# Side-chain swaps in a minibinder against a helix-turn-helix regulator

The target is a helix-turn-helix transcriptional regulator from Eubacteriales.

Target sequence: MQSYERKQGRQMPQFVQTEQQRELIESLVRELPLYRKKMHMSQAELGDAIGKSRQKISEMERGAAPLGWDTYLAILMVLGAHGVLEPRGRDAERLAATGKLIGGRIRL

Starting binder sequence: QLSKREILKLLAKIAIEYIKEKIENDEADPEAYEKIMEKMRDIVREYGFEELAREFEEIIRELRERMQ

Every structure and outcome below is a computer's prediction about the interface, not a laboratory measurement.

Mutant 1. The prediction for L8->S was impaired binding to the target. In the binder's first helix, L8 had rested against target M77 and A81, whereas the serine version could not be placed reliably on the target. A small polar side chain probably left this hydrophobic patch poorly covered. The starting design remained the template, the best binder so far and the basis for the next swap.

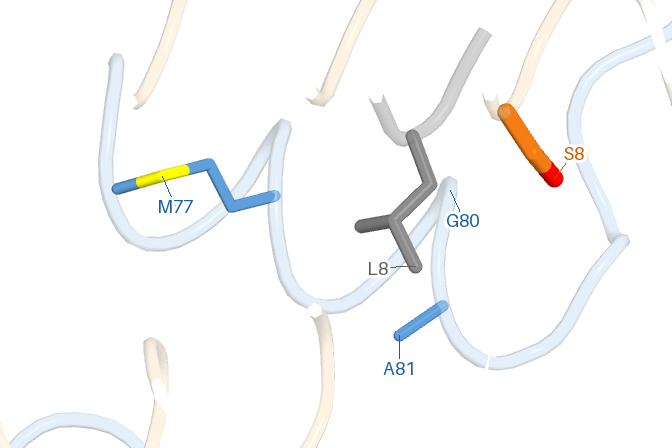
L8->S near target M77, G80 and A81, with the old side chain in gray, the new one in orange and target residues in blue. Only one of the repeated predictions is pictured each time, with dashes for its possible hydrogen bonds; some don't hold up in repeat predictions, and the text doesn't count them.

Mutant 2. Taken on its own, K4->R was predicted to favor binding. Early in the first helix, the lysine had touched only target G83. Arginine kept that contact, reached target H82 and hydrogen-bonded to the backbone of target A81. Its guanidinium group is well suited to the free carbonyls at the end of a helix, which may explain the gain. This mutant became the template.

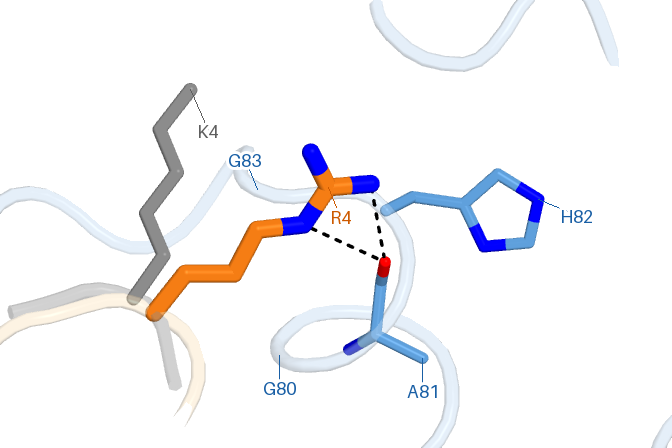
K4->R beside target G80, A81, H82 and G83.

Mutant 3. Relative to the template, L2->R, L11->R and Y47->W greatly weakened the predicted association. Binder L2 had touched target L108, L11 had nestled among target L76, M77 and L95, and Y47 had hydrogen-bonded to the backbone of target A81. No dependable complex emerged for the mutant. A charge in the greasy pocket around position 11 was a plausible cause, although the three swaps could not be separated. All were discarded.

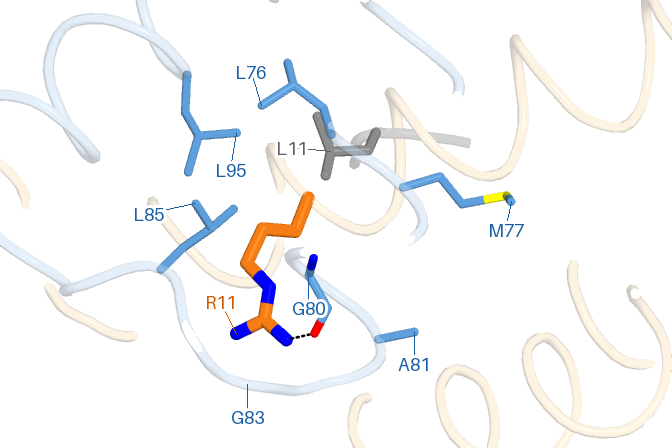
L11->R amid target L76, M77, G80, A81, L85 and L95.

Mutant 4. The M40->H swap sharply reduced predicted affinity. From the binder's second helix, methionine had spanned target L73, A74 and M77, but histidine reached only M77. Nearby, binder I43 traded target M77 for A81. A rigid, polar ring seemed a poor substitute for a flexible nonpolar chain on this surface, and the template kept M40.

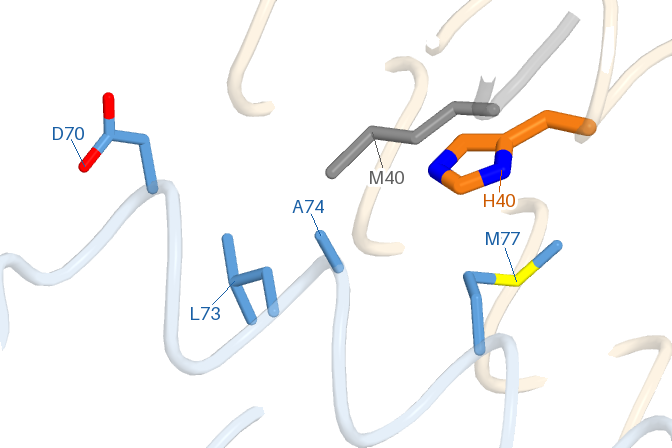
M40->H facing target D70, L73, A74 and M77.

Mutant 5. For the mutant combining Y18->N, P30->D and R54->E, predicted binding strength shrank greatly. In the first helix, Y18 had lain against target W69, L73 and I102. Asparagine still touched the latter two and hydrogen-bonded to target W69 and D70, while binder K39 lost its bond to the target's D48 backbone. Positions 30 and 54 had no lasting target contacts before or after. New hydrogen bonds may not have repaid the loss of a broad aromatic ring, but the distant swaps could also have disturbed the fold. None was kept.

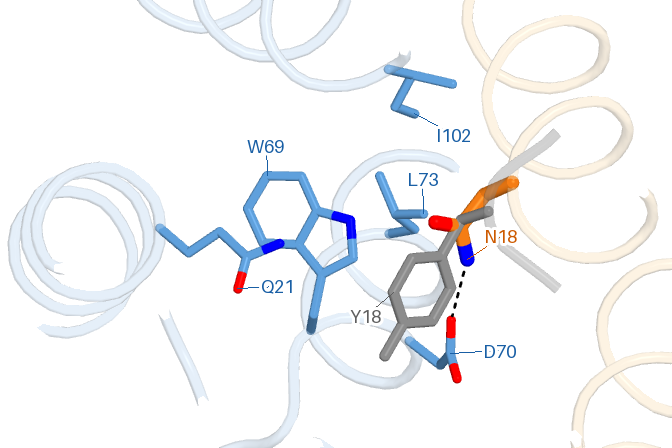
Y18->N with target Q21, W69, D70, L73 and I102.

Mutant 6. With L8->I engineered in, the binder was predicted to be a tighter partner. In the current template, leucine touched only target M77, whereas isoleucine also reached target G80 and A81. Its branched shape apparently fitted the shallow surface left by those small residues, although binder L10, I14 and Y18 each gave up a contact. This mutant, now carrying R4 and I8, became the template.

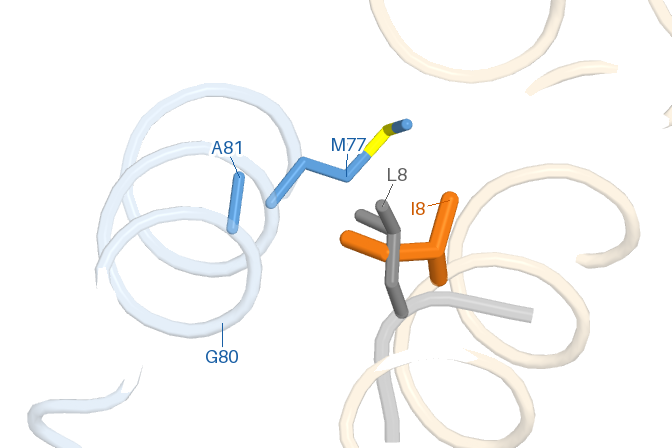
L8->I against target M77, G80 and A81.

Mutant 7. The prediction for K39->L was severely impaired binding. The lysine, on the second helix, had lain along target A49 and I50 and hydrogen-bonded to the backbone of target D48. With leucine, the binder had no credible placement. Leucine could offer nonpolar surface, but it lacked the reach and the amino group that probably anchored this edge of the interface. K39 stayed.

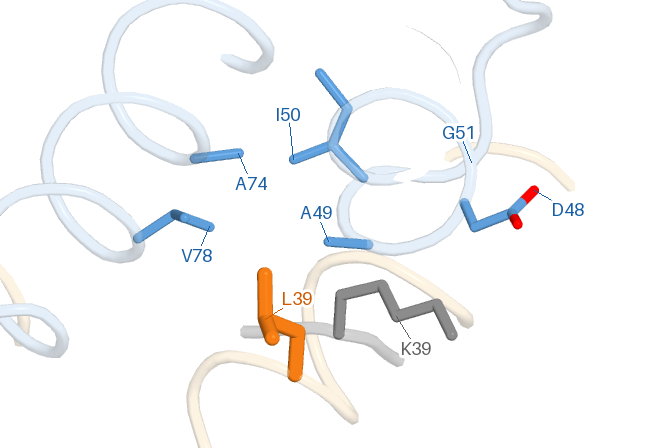
K39->L near target D48, A49, I50, G51, A74 and V78.

Mutant 8. Taken together, L11->F, Y33->F and K39->R were predicted to disfavor binding strongly. The binder shifted on the target. Position 11 exchanged target L76 for G80, position 33 moved from target D70 to M77, and position 39 left target D48, A49 and I50 for A81 and H82. Binder R4 lost its bond to target A81 and paired with target L85 and E86 instead. Extra bulk at 11 or 39 may have forced the move, but no single swap could be blamed. The template stood.

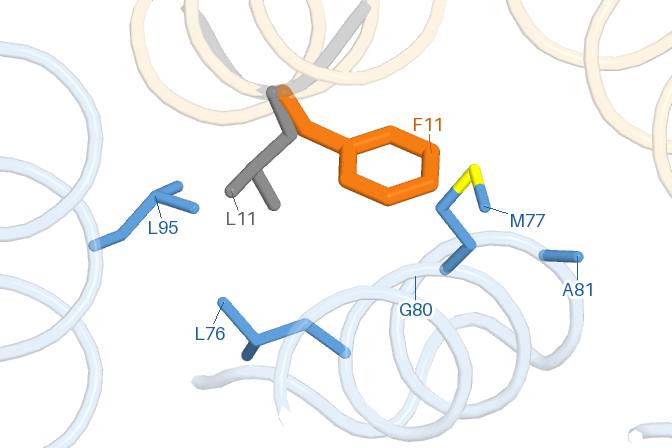
L11->F among target L76, M77, G80, A81 and L95, with the old binder superimposed on the new pose.

Mutant 9. Compared with the template, L11->V, A15->K and Y33->W left the predicted association far weaker. Binder L11 had filled its hydrophobic pocket, A15 had grazed target L73, and Y33 had leaned on target D70. The mutant's position on the target was too uncertain to read contacts from. Valine might have underfilled the pocket, or lysine and tryptophan might have crowded the interface. The set was dropped.

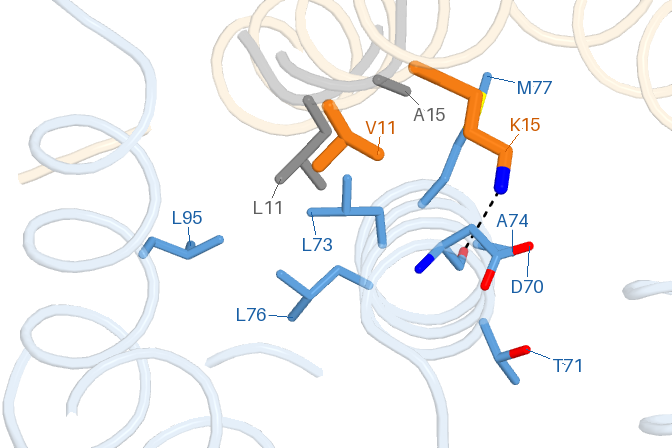
L11->V and A15->K near target D70, T71, L73, A74, L76, M77 and L95.

Mutant 10. The M40->H swap, now made in the template containing I8, again cut predicted affinity sharply. The binder adopted a different pose, in which histidine abandoned target L73 and A74, touched target G80 and A81, and hydrogen-bonded to the target's M77 backbone. As in mutant 4, losing methionine's broad nonpolar coverage was the likely cost, and M40 was retained.

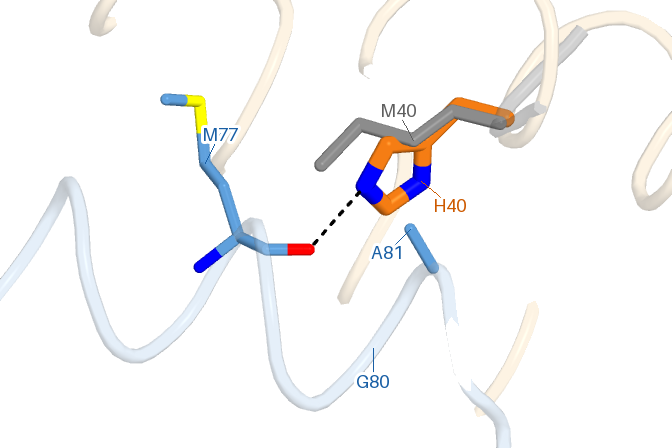
M40->H by target M77, G80 and A81, with the old binder superimposed on the new pose.

Mutant 11. For R4->E, predicted binding strength fell steeply. Arginine had bonded to the target's A81 backbone and touched target G83, while glutamate yielded no trustworthy complex. A carboxylate cannot donate that hydrogen bond and would probably be repelled by the carbonyls ending the target helix. The template kept R4.

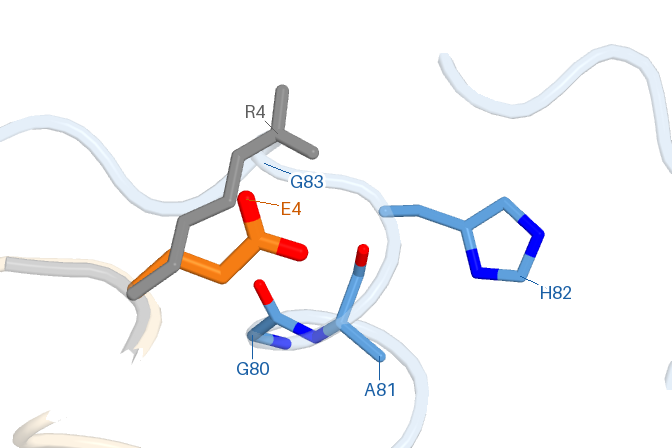
R4->E near target G80, A81, H82 and G83, with the mutant superimposed on the earlier design's pose.

Mutant 12. With I19->Y built in, the binder was expected to be a much looser partner. In the first helix, isoleucine had only brushed target D70. Tyrosine pressed against it and hydrogen-bonded to its backbone, but the whole binder shifted, separating binder R4 from the target's A81 backbone and binder I8 from target M77. The larger ring seemed to gain a local bond at the expense of distant anchors, and it was not kept.

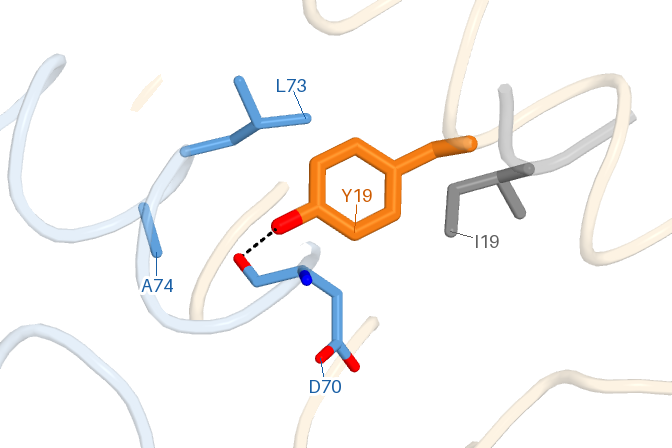
I19->Y beside target D70, L73 and A74.

Mutant 13. The prediction for E24->Q was essentially unaltered binding. Neither side chain, late in the first helix, held a consistent contact with the target, so removing the charge presumably mattered little. Binder R4 gained a touch on target A81 without evident benefit, and the template was unchanged.

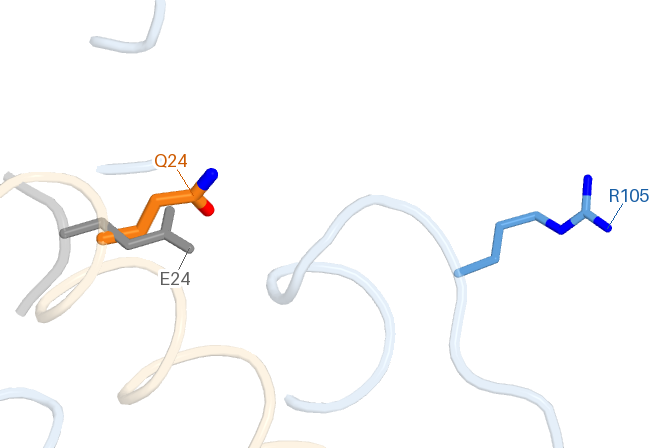
E24->Q shown with target R105.

Mutant 14. As a group, R4->K, P30->D and I36->L were predicted to disfavor binding heavily. Binder R4 had bonded to the target's A81 backbone, P30 had no regular partner, and I36 had rested on target K52. The mutant found no convincing placement. Returning to lysine probably gave back the gain of mutant 2, but the starting design had docked with lysine, so the other swaps likely contributed. All three were set aside.

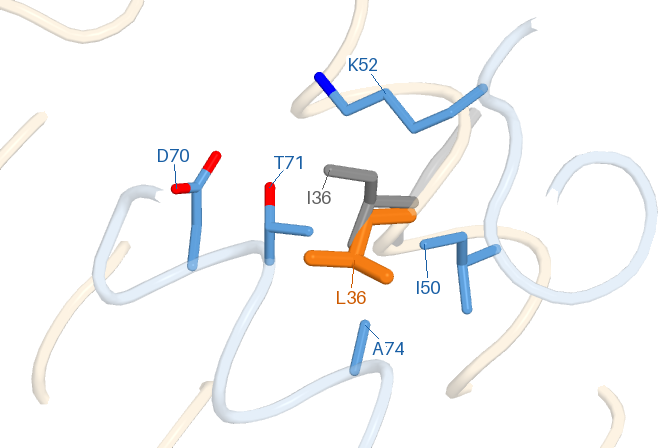
I36->L near target I50, K52, D70, T71 and A74, with the mutant superimposed on the earlier design's pose.

Mutant 15. Relative to the template, N25->R, Y33->Q and Y47->F strengthened the predicted association. Position 25, previously without a stable contact, now skimmed target M12 and Q14. On the second helix, glutamine hydrogen-bonded to target D70, where tyrosine had merely leaned. Phenylalanine stayed against target A81 despite losing tyrosine's bond to its backbone. An amide suits an aspartate partner and may have helped, but credit belonged to the set. All three swaps entered the template.

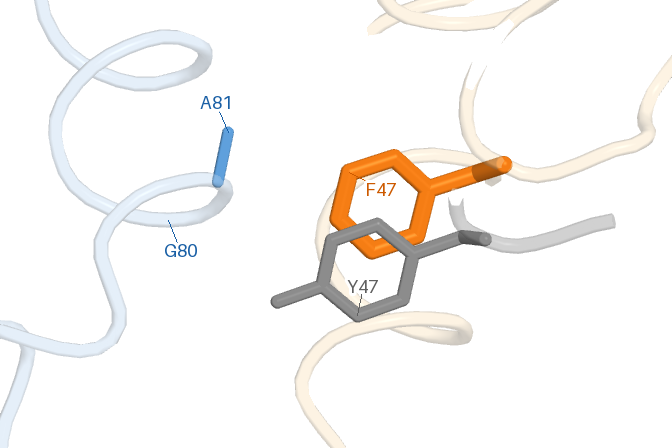
Y47->F next to target G80 and A81.

Mutant 16. The swaps L10->M, E27->P and K35->R reduced predicted affinity. In the first helix, position 10 kept target L108 but exchanged target I106 for L95. In the following loop, proline lost glutamate's faint contact with target F15. In the second helix, arginine hydrogen-bonded to the backbone of target G51, which lysine had only grazed. That bond evidently did not offset the other changes, and the template stood.

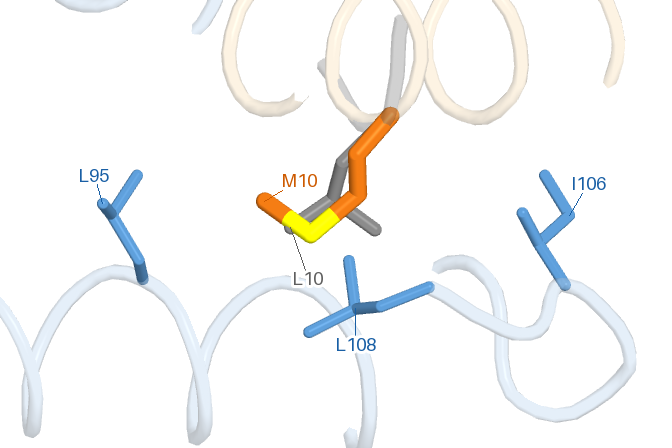
L10->M among target L95, I106 and L108.

Mutant 17. For E27->P alone, predicted binding strength declined. The light touch on target F15 vanished again, as did binder R4's bond to target A81, although binder I14, A15 and Y18 gained contacts. So faint a local contact hardly explained the result. Proline may have constrained the loop between the helices, and it could have contributed to the decline in mutant 16. E27 was retained.

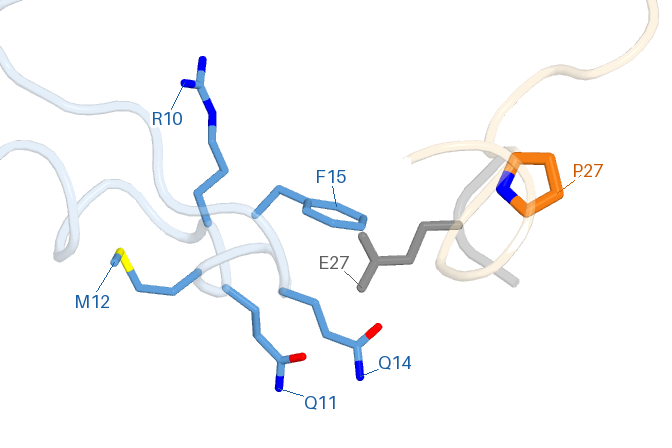
E27->P near target R10, Q11, M12, Q14 and F15.

The best design overall was mutant 15, carrying K4->R, L8->I, N25->R, Y33->Q and Y47->F. Its interface was modelled with confidence, and its predicted binding was far better than that of the starting design.

Final binder sequence: QLSRREIIKLLAKIAIEYIKEKIERDEADPEAQEKIMEKMRDIVREFGFEELAREFEEIIRELRERMQ

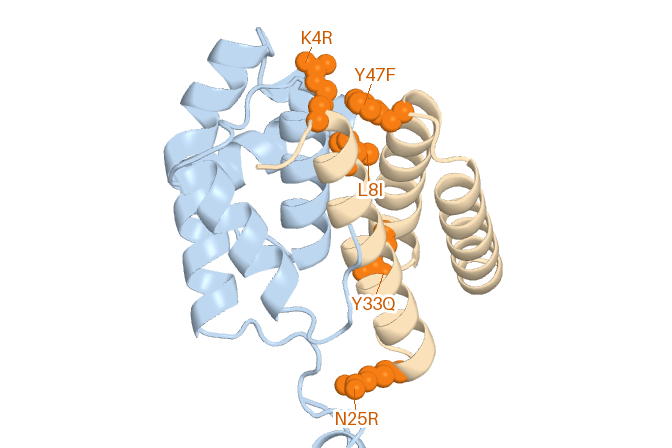
The whole final complex, with the target in pale blue, the binder in pale orange and side chains that differ from the start as orange spheres.

For this target, the predictions favored a close-fitting nonpolar core. Binder I8, L11, M40 and I43 surrounded target M77, while I7, L10 and I14 extended the surface toward target L95, I102, I106 and L108. Single swaps supported isoleucine at 8 and methionine at 40. Leucine at 11 and tyrosine at 18 also looked worth keeping, though they were changed only in combinations.

At the edges, the predictions favored long, positively charged hydrogen-bond donors: binder R4 for the target's A81 backbone and K39 for its D48 backbone. Binder Q33, bonded to target D70, was favored as part of a set with R25 and F47. The predictions argued against polar residues at 8 or 40, an acid at 4, leucine at 39, a bulky ring at 19 and proline at 27. A new hydrogen bond was no guarantee of better predicted binding, especially when it came with lost packing or a displaced binder.